# Mutating a minibinder against a Halomonas DUF4258 protein

The target is a DUF4258 domain-containing protein from Halomonas.

Target sequence: MHSHRFKVNIHITRHARERMATRNITENELLELVEQGTVKYKDATRFWIARYFENRQDNLLSIAAVLEDKIVVKTVMHHFEWEDK

Starting binder sequence: SLDAYYAAFAGSSDDWDRTVLLMDVTETLADKILAVIRKKGAKAVSEKDVRRLKRYLRDLGRLDAGPSASLMEAQQRFVRKLLRRIDRAKAQ

Computed backbone of the complex, before any changes:
Amino acid sequence: MHSHRFKVNIHITRHARERMATRNITENELLELVEQGTVKYKDATRFWIARYFENRQDNLLSIAAVLEDKIVVKTVMHHFEWEDK
Amino acid sequence: SLDAYYAAFAGSSDDWDRTVLLMDVTETLADKILAVIRKKGAKAVSEKDVRRLKRYLRDLGRLDAGPSASLMEAQQRFVRKLLRRIDRAKAQ
Repeated sequence: MHSHRFKVNIHITRHARERMATRNITENELLELVEQGTVKYKDATRFWIARYFENRQDNLLSIAAVLEDKIVVKTVMHHFEWEDK
Repeated sequence: SLDAYYAAFAGSSDDWDRTVLLMDVTETLADKILAVIRKKGAKAVSEKDVRRLKRYLRDLGRLDAGPSASLMEAQQRFVRKLLRRIDRAKAQ
């Protein structure tokens, strides 16, 4: 899996893959999240990405990821309630 | 297991690791609770799991999430809404 936005490959950890399976999050949804989501940096290498997915009851997907020579997806979450929407 | 993930949170000293671990643990418990609600209704949620979710909500409120604060607050709102749904169902 490759990110055009970040110009690096995406590595999905075993833990994150297990979370995707139990939460019915597809690789296409994860790629869409990485390519189009809103990024919030902790620092130069650690960040969250969040995106609203209109077709999902949970309304939002997010990841905790580390940017190195590749994006490492640590986890994926889907239980958020945005105040504005 | 859920208890093992919570113990990993409790044992971590890095603020980023603590935030990621607790939010991930909270997601896991929320998934379990929502599965019970789908199959058996909100009255069927165990008091043990309600107490756990309340504890996680308190722990989230004690973290300095920094740039993660908006995401953590959105999770807290979700958790509060879920707890209210359970509370209303048990009061009927």

All structures and outcomes here are computed predictions, and none comes from an experiment.

## Round 1: p.Lys81Asn

The model suggests that p.Lys81Asn leaves affinity about where it was. In the binder's fourth helix, Lys81 forms a salt bridge with target Glu81, and asparagine replaces it with a hydrogen bond. A neutral polar partner seems to be enough here. The starting design remains the parent sequence.

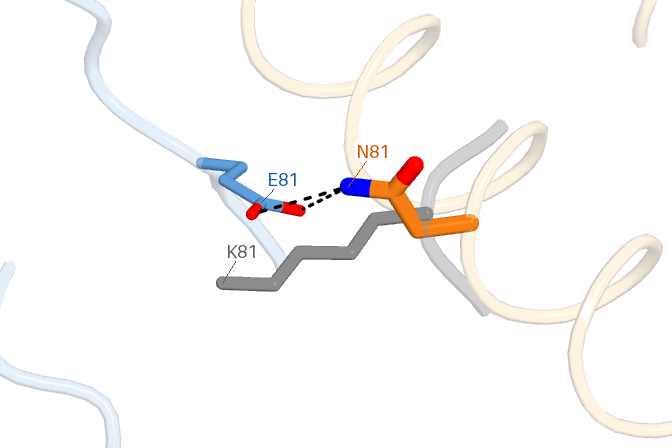
Close-up of p.Lys81Asn beside target Glu81, with the old side chain gray, the new one orange and the target blue. Throughout, dashed lines are the polar contacts of just the one model drawn; the text counts only contacts that most of the models share.

## Round 2: p.Val20Gln

The binder is altered by p.Val20Gln, and its predicted grip loosens. Val20, in helix 2, rests against target Trp48 and Ala64, while glutamine keeps only the tryptophan contact. A longer, polar side chain probably suits this nonpolar patch less well, and valine stays.

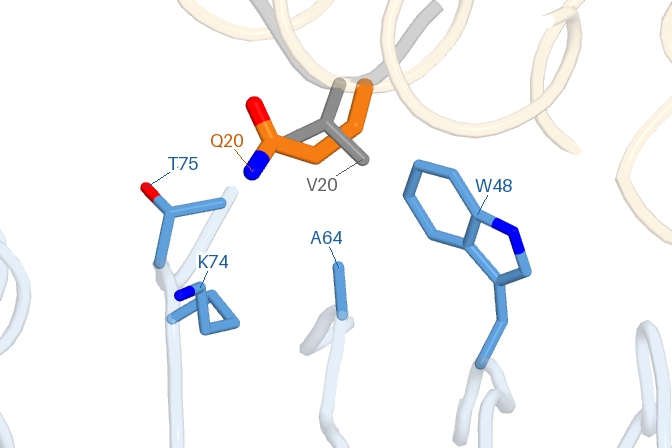
p.Val20Gln with target Trp48, Ala64, Lys74 and Thr75.

## Round 3: p.Met23Gln

Against the parent sequence, p.Met23Gln roughly ties on predicted affinity. Met23 in helix 2 lies against target Trp48, Met77 and Phe80. Glutamine keeps Met77, loses Phe80 and hydrogen bonds to Trp48, which may offset the lost packing. The mutation is not carried forward.

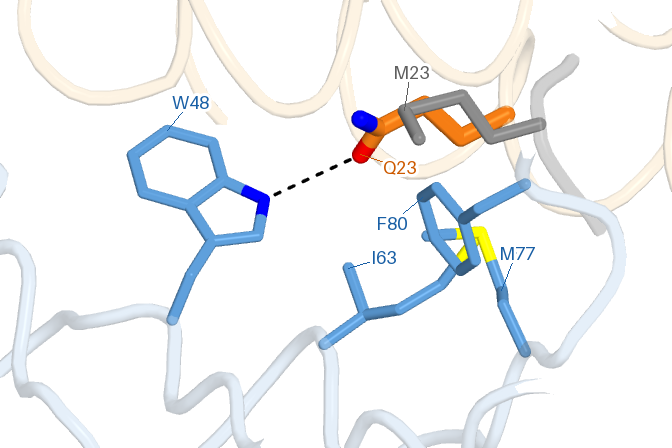
p.Met23Gln with target Trp48, Met77 and Phe80.

## Round 4: p.Leu71Phe

Compared with the parent sequence, the binder carrying p.Leu71Phe shows essentially no change in modelled affinity. Leu71 in helix 4 touches target Trp48, Phe80 and Trp82. The larger ring keeps both tryptophans and trades Phe80 for target Lys40 and Ala50, apparently an even exchange. Leucine stays.

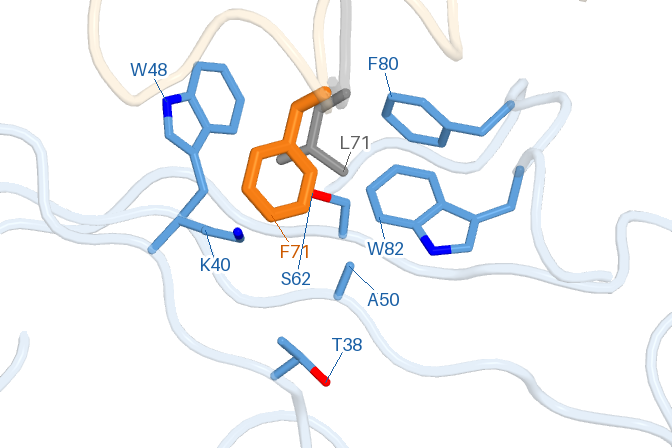
p.Leu71Phe among target Lys40, Trp48, Ala50, Phe80 and Trp82.

## Round 5: p.Asp24Arg

The model suggests that p.Asp24Arg leaves affinity far lower than before. Asp24 in helix 2 forms salt bridges with target Arg19 and Arg23 and hydrogen bonds with target His15 and Thr75. Arginine holds on to His15 alone and brings a positive charge close to Arg19. Turning attraction into repulsion likely explains the large drop, and aspartate is retained.

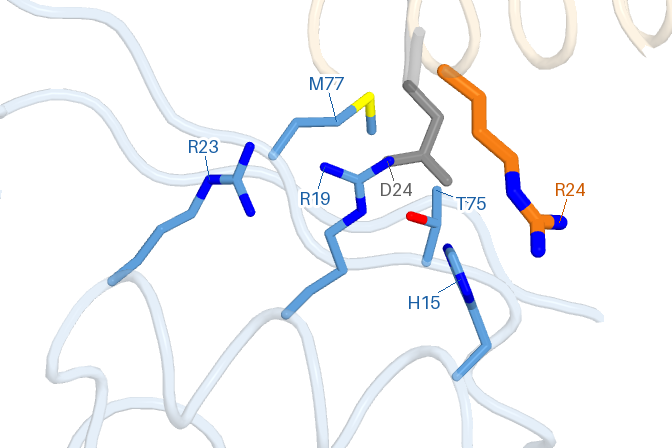
p.Asp24Arg with target His15, Arg19, Arg23 and Thr75.

## Round 6: p.Tyr5Gln

With p.Tyr5Gln, the binder's predicted grip stays much as it was. Tyr5 in helix 1 leans on target His15 and Arg19, whereas glutamine hydrogen bonds to Arg19. Either way of meeting this polar surface seems acceptable, and the parent sequence is unchanged.

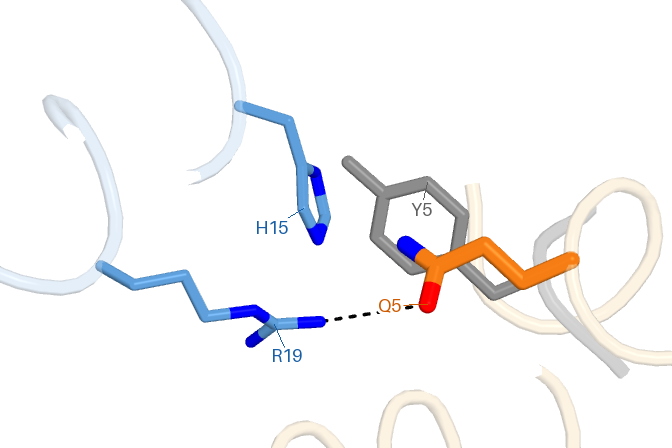
p.Tyr5Gln beside target His15 and Arg19.

## Round 7: p.Asp31Arg

Against the parent sequence, p.Asp31Arg loses on predicted affinity. Asp31 in helix 2 pairs with target Arg23 and hydrogen bonds to target His78 and His79. Arginine keeps His78 and finds a new salt bridge with target Asp58, but gives up the other two partners. The new bridge apparently cannot make up for the old network, so Asp31 stays.

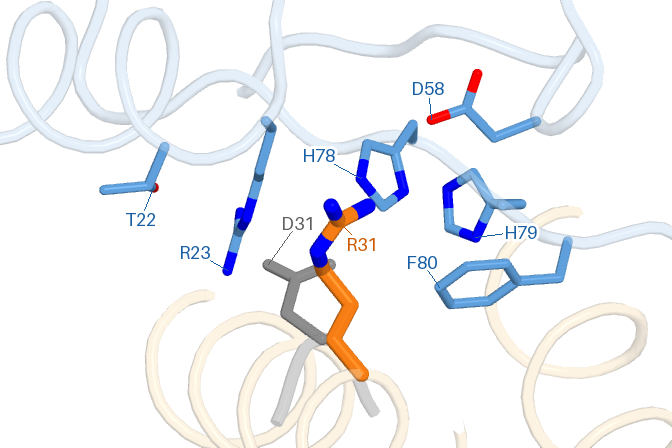
p.Asp31Arg with target Arg23, Asp58, His78 and His79.

## Round 8: p.Ser68Ala

Compared with the parent sequence, the binder carrying p.Ser68Ala shows a gain in predicted affinity. Ser68, in a binder loop, both touches and hydrogen bonds to target Trp48, and alanine keeps just the packing. Elsewhere, binder Thr19 now meets Trp48 and binder Pro67 reaches target Lys40, while contacts with target His79 and Glu83 drop out.

A hydroxyl must shed water to enter an interface, and this hydrogen bond may not have repaid that cost. Ala68 joins the parent sequence.

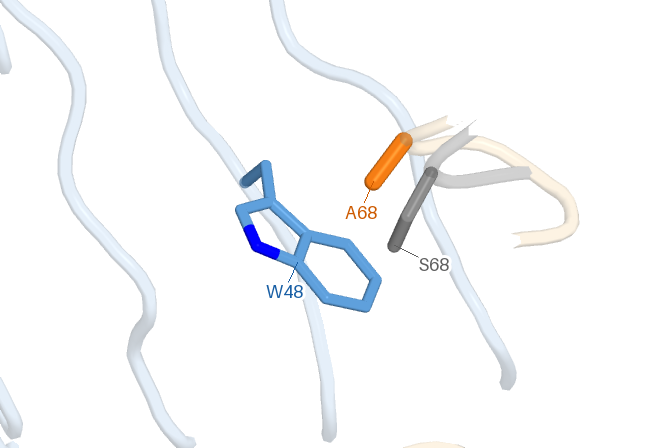
p.Ser68Ala beside target Trp48.

## Round 9: p.Val20Glu

The model suggests that p.Val20Glu lowers affinity. Glutamate still touches target Trp48 and adds a salt bridge to target Lys74, but loses valine's contact with target Ala64, just as glutamine did. Both results point to a preference for a compact nonpolar group, even with a charged partner in reach. Val20 is kept.

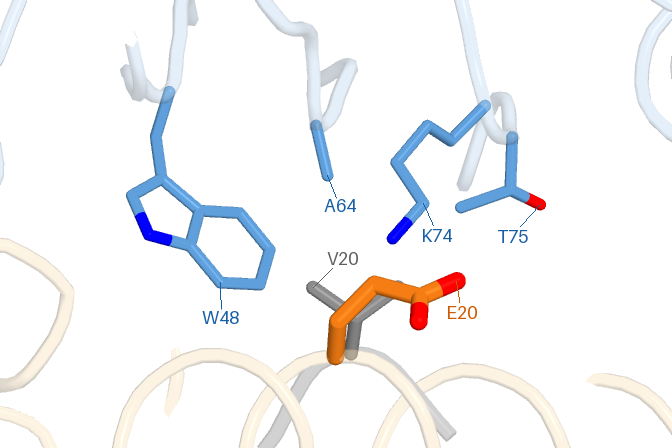
p.Val20Glu with target Trp48, Ala64 and Lys74.

## Round 10: p.Glu27Gln

The binder is altered by p.Glu27Gln, and its modelled grip is about the same. Glu27 in helix 2 lies along target Met77, His78 and His79, hydrogen bonding to the backbone of both histidines. Glutamine lets go of His79 but touches and hydrogen bonds to target Arg23. The negative charge looks dispensable, though the parent sequence does not change.

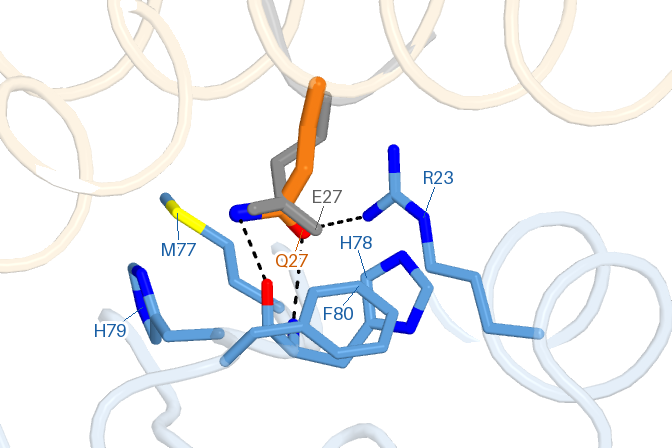
p.Glu27Gln with target Arg23, Met77, His78 and His79.

## Round 11: p.Trp16Leu

Against the parent sequence, p.Trp16Leu loses on computed affinity. Trp16 in helix 2 spreads across target Lys42, Arg46, Trp48, Ala64, Ala65 and Val66. Leucine reaches only target Tyr41, Arg46 and Trp48. It is hydrophobic too, but probably too small to cover the surface that the broad indole ring spans. Tryptophan stays.

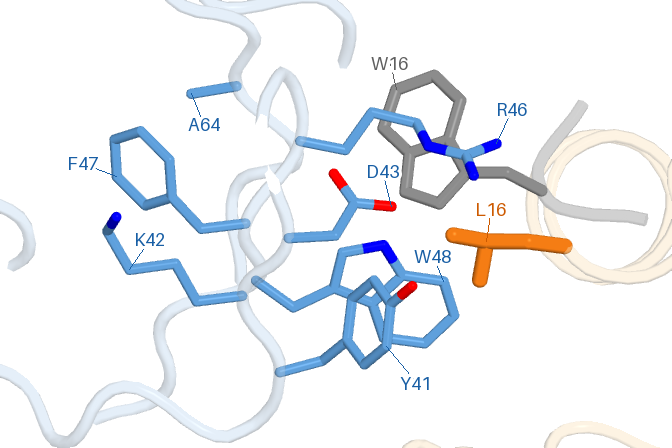
p.Trp16Leu among target Tyr41, Lys42, Arg46, Trp48 and Ala64.

## Round 12: p.Met23Leu

Compared with the parent sequence, the binder carrying p.Met23Leu shows a loss of predicted affinity. Binder Met23 now touches target Met77 and Phe80, and leucine keeps only Met77. Glutamine also lost Phe80 and still tied, so that contact alone is no explanation. Perhaps the site prefers a slender, flexible chain to leucine's earlier branch. Methionine is retained.

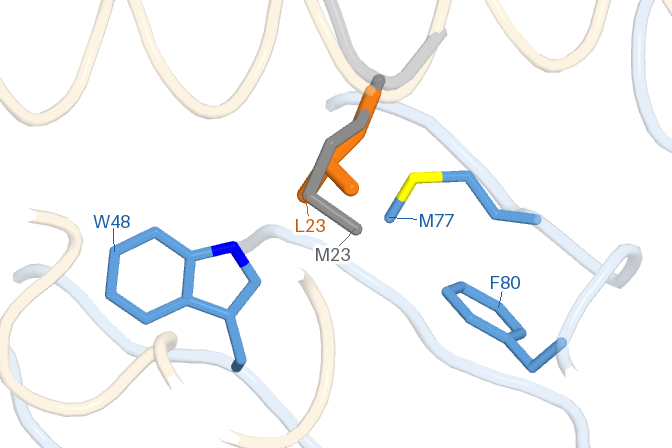
p.Met23Leu with target Trp48, Met77 and Phe80.

## Round 13: p.Asp24Asn

The model suggests that p.Asp24Asn leaves affinity lower than before. Asparagine preserves the contacts with target Thr75, but loses the hydrogen bond to target His15 and the salt bridges to target Arg19 and Arg23. Because the two side chains are nearly the same shape, this is good evidence that the charge itself matters. Asp24 stays.

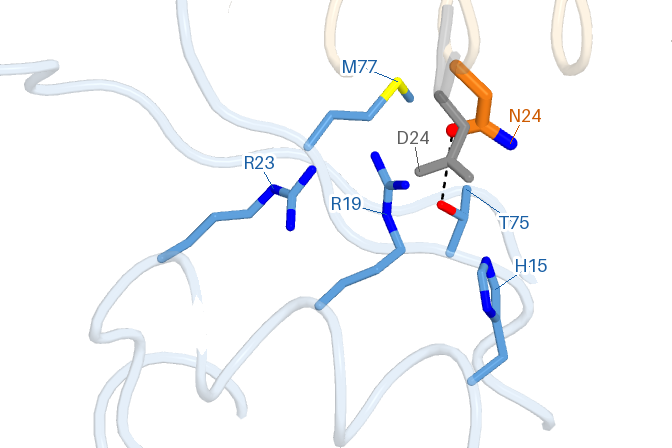
p.Asp24Asn with target His15, Arg19, Arg23 and Thr75.

## Round 14: p.Leu71Ile

With p.Leu71Ile, the binder's expected grip is essentially unchanged. In the current parent sequence, Leu71 contacts target Trp48, Ala50, Ser62 and Phe80, and isoleucine keeps all but Ser62. Together with the phenylalanine result, this suggests a site that accepts several hydrophobic shapes. Leucine remains.

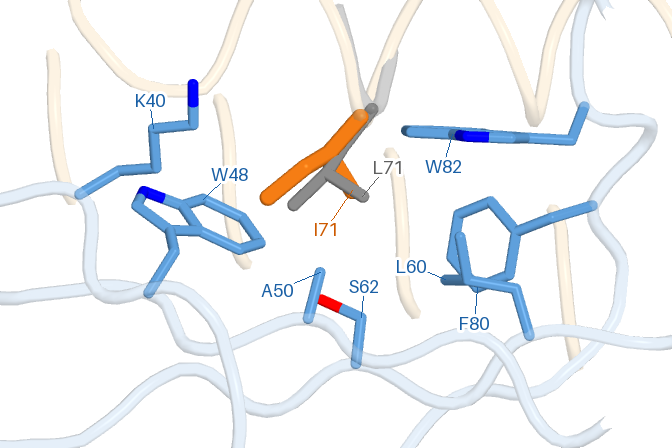
p.Leu71Ile among target Trp48, Ala50, Ser62 and Phe80.

## Round 15: p.Ser70His

Against the parent sequence, p.Ser70His roughly ties on predicted affinity. Ser70 in helix 4 only grazes target Trp82, while histidine settles against it. The added contact brings no clear benefit, possibly because it lies at the rim of the interface, and the mutation is set aside.

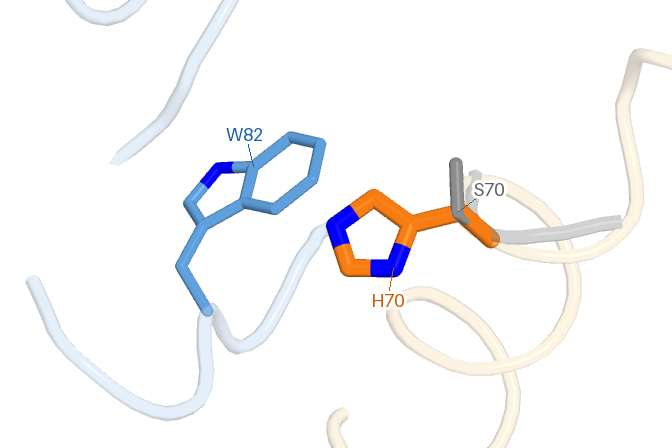
p.Ser70His beside target Trp82.

## Round 16: p.Glu27Val

Compared with the parent sequence, the binder carrying p.Glu27Val shows a gain in modelled affinity. Valine gives up glutamate's contacts with target His78 and His79, backbone hydrogen bonds included, and sits against target Arg23 and Met77. Among other shifts, binder Asp24 adds a backbone hydrogen bond to target Arg23, and binder Leu34 regains target His79.

Glutamine had already suggested that the charge was unnecessary. A small hydrophobic group may be cheaper to bury against these two target side chains than either polar residue. Val27 joins Ala68 in the parent sequence.

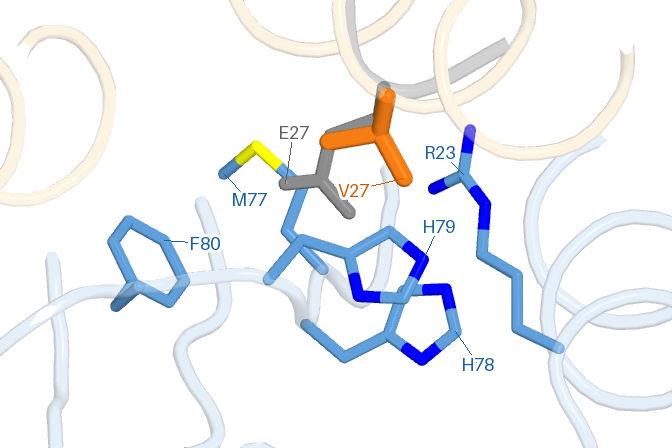
p.Glu27Val with target Arg23, Met77, His78 and His79.

## Round 17: p.Gln75Phe

The model suggests that p.Gln75Phe reduces affinity. Both side chains rest on target Phe80 from helix 4, so the local contacts do not explain the result. Farther away, binder Asp31 loses its salt bridge to target Arg23 and binder Tyr5 its hydrogen bond to target His15, which could mean that the ring nudges the binder out of position. Gln75 is kept.

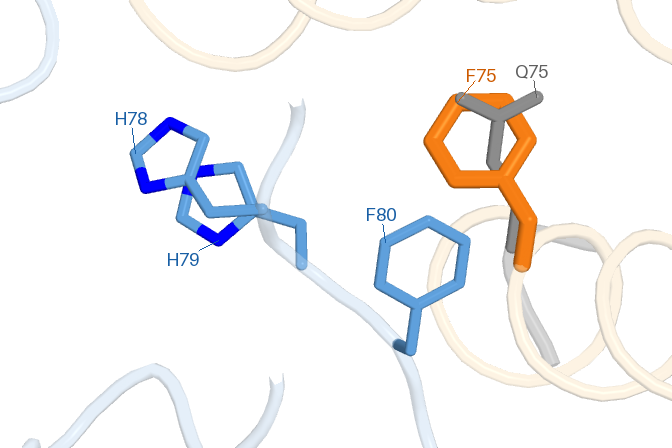
p.Gln75Phe with target His78, His79 and Phe80.

## Round 18: p.Asp24Lys

The binder is altered by p.Asp24Lys, and its predicted grip loosens sharply. Lysine merely touches target Thr75, with none of aspartate's salt bridges or hydrogen bonds. The series fits an electrostatic reading: beside target Arg19 and Arg23, removing the negative charge hurts, and reversing it hurts much more. Aspartate stays.

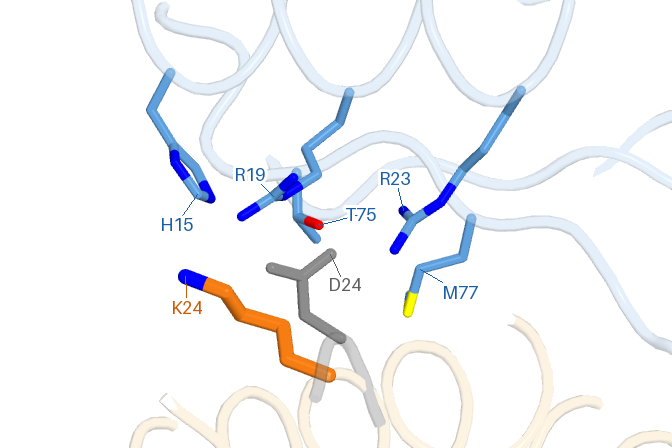
p.Asp24Lys with target His15, Arg19, Arg23 and Thr75.

## Round 19: p.Met23Arg

Against the parent sequence, p.Met23Arg loses heavily on predicted affinity. Binder Met23 here contacts target Trp48 and Phe80, and so does arginine, although binder Leu71 loses touch with target Ser62 and Phe80. The unchanged partners at position 23 cannot explain so large a drop. Since neutral glutamine was tolerated, the cost of burying a charge is a plausible cause. The mutation is dropped.

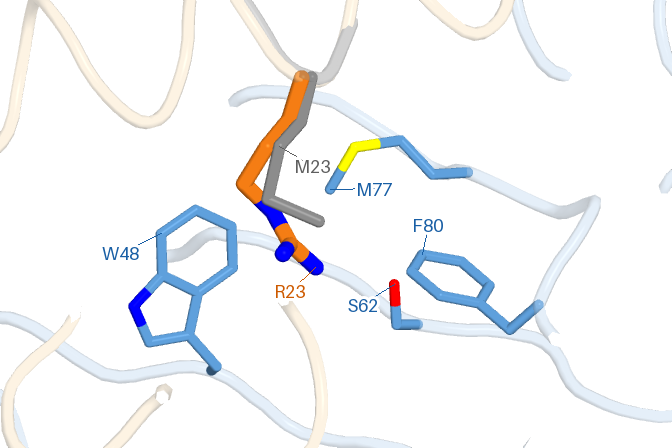
p.Met23Arg with target Trp48, Ser62, Met77 and Phe80.

## The final design and what this target wants

The best design carries p.Ser68Ala/p.Glu27Val and ranks far above the start in predicted affinity.

Final binder sequence: SLDAYYAAFAGSSDDWDRTVLLMDVTVTLADKILAVIRKKGAKAVSEKDVRRLKRYLRDLGRLDAGPAASLMEAQQRFVRKLLRRIDRAKAQ

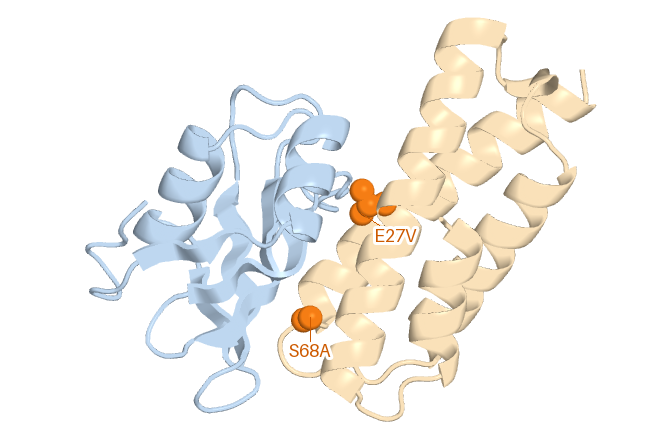
The whole final complex, with the target pale blue, the binder pale orange and the side chains of p.Ser68Ala/p.Glu27Val as orange spheres.

The predictions favor a binder whose second helix presents acidic side chains to the target's basic patch. Binder Asp24 is the clearest case, facing target His15, Arg19 and Arg23, and binder Asp31 links target Arg23, His78 and His79. Positive charge is disfavored at both positions, and even a neutral amide falls short at 24. Between them, however, position 27 does better with valine than with glutamate.

Around target Trp48, Ala64, Met77 and Phe80, the predictions favor nonpolar packing of the right shape. On the binder, that means a broad tryptophan at 16, a compact valine at 20, a flexible, uncharged chain such as methionine at 23, and alanine over serine at 68. They argue against shrinking position 16 to leucine, making 20 polar, placing leucine or arginine at 23, or replacing Gln75 with phenylalanine.

Binder positions 5, 70 and 81 tolerate the substitutions tried, and 71 accepts several hydrophobic residues. An extra salt bridge or hydrogen bond is no guarantee of higher predicted affinity on this target, where both retained mutations trade a hydrogen-bonding side chain for a small nonpolar one.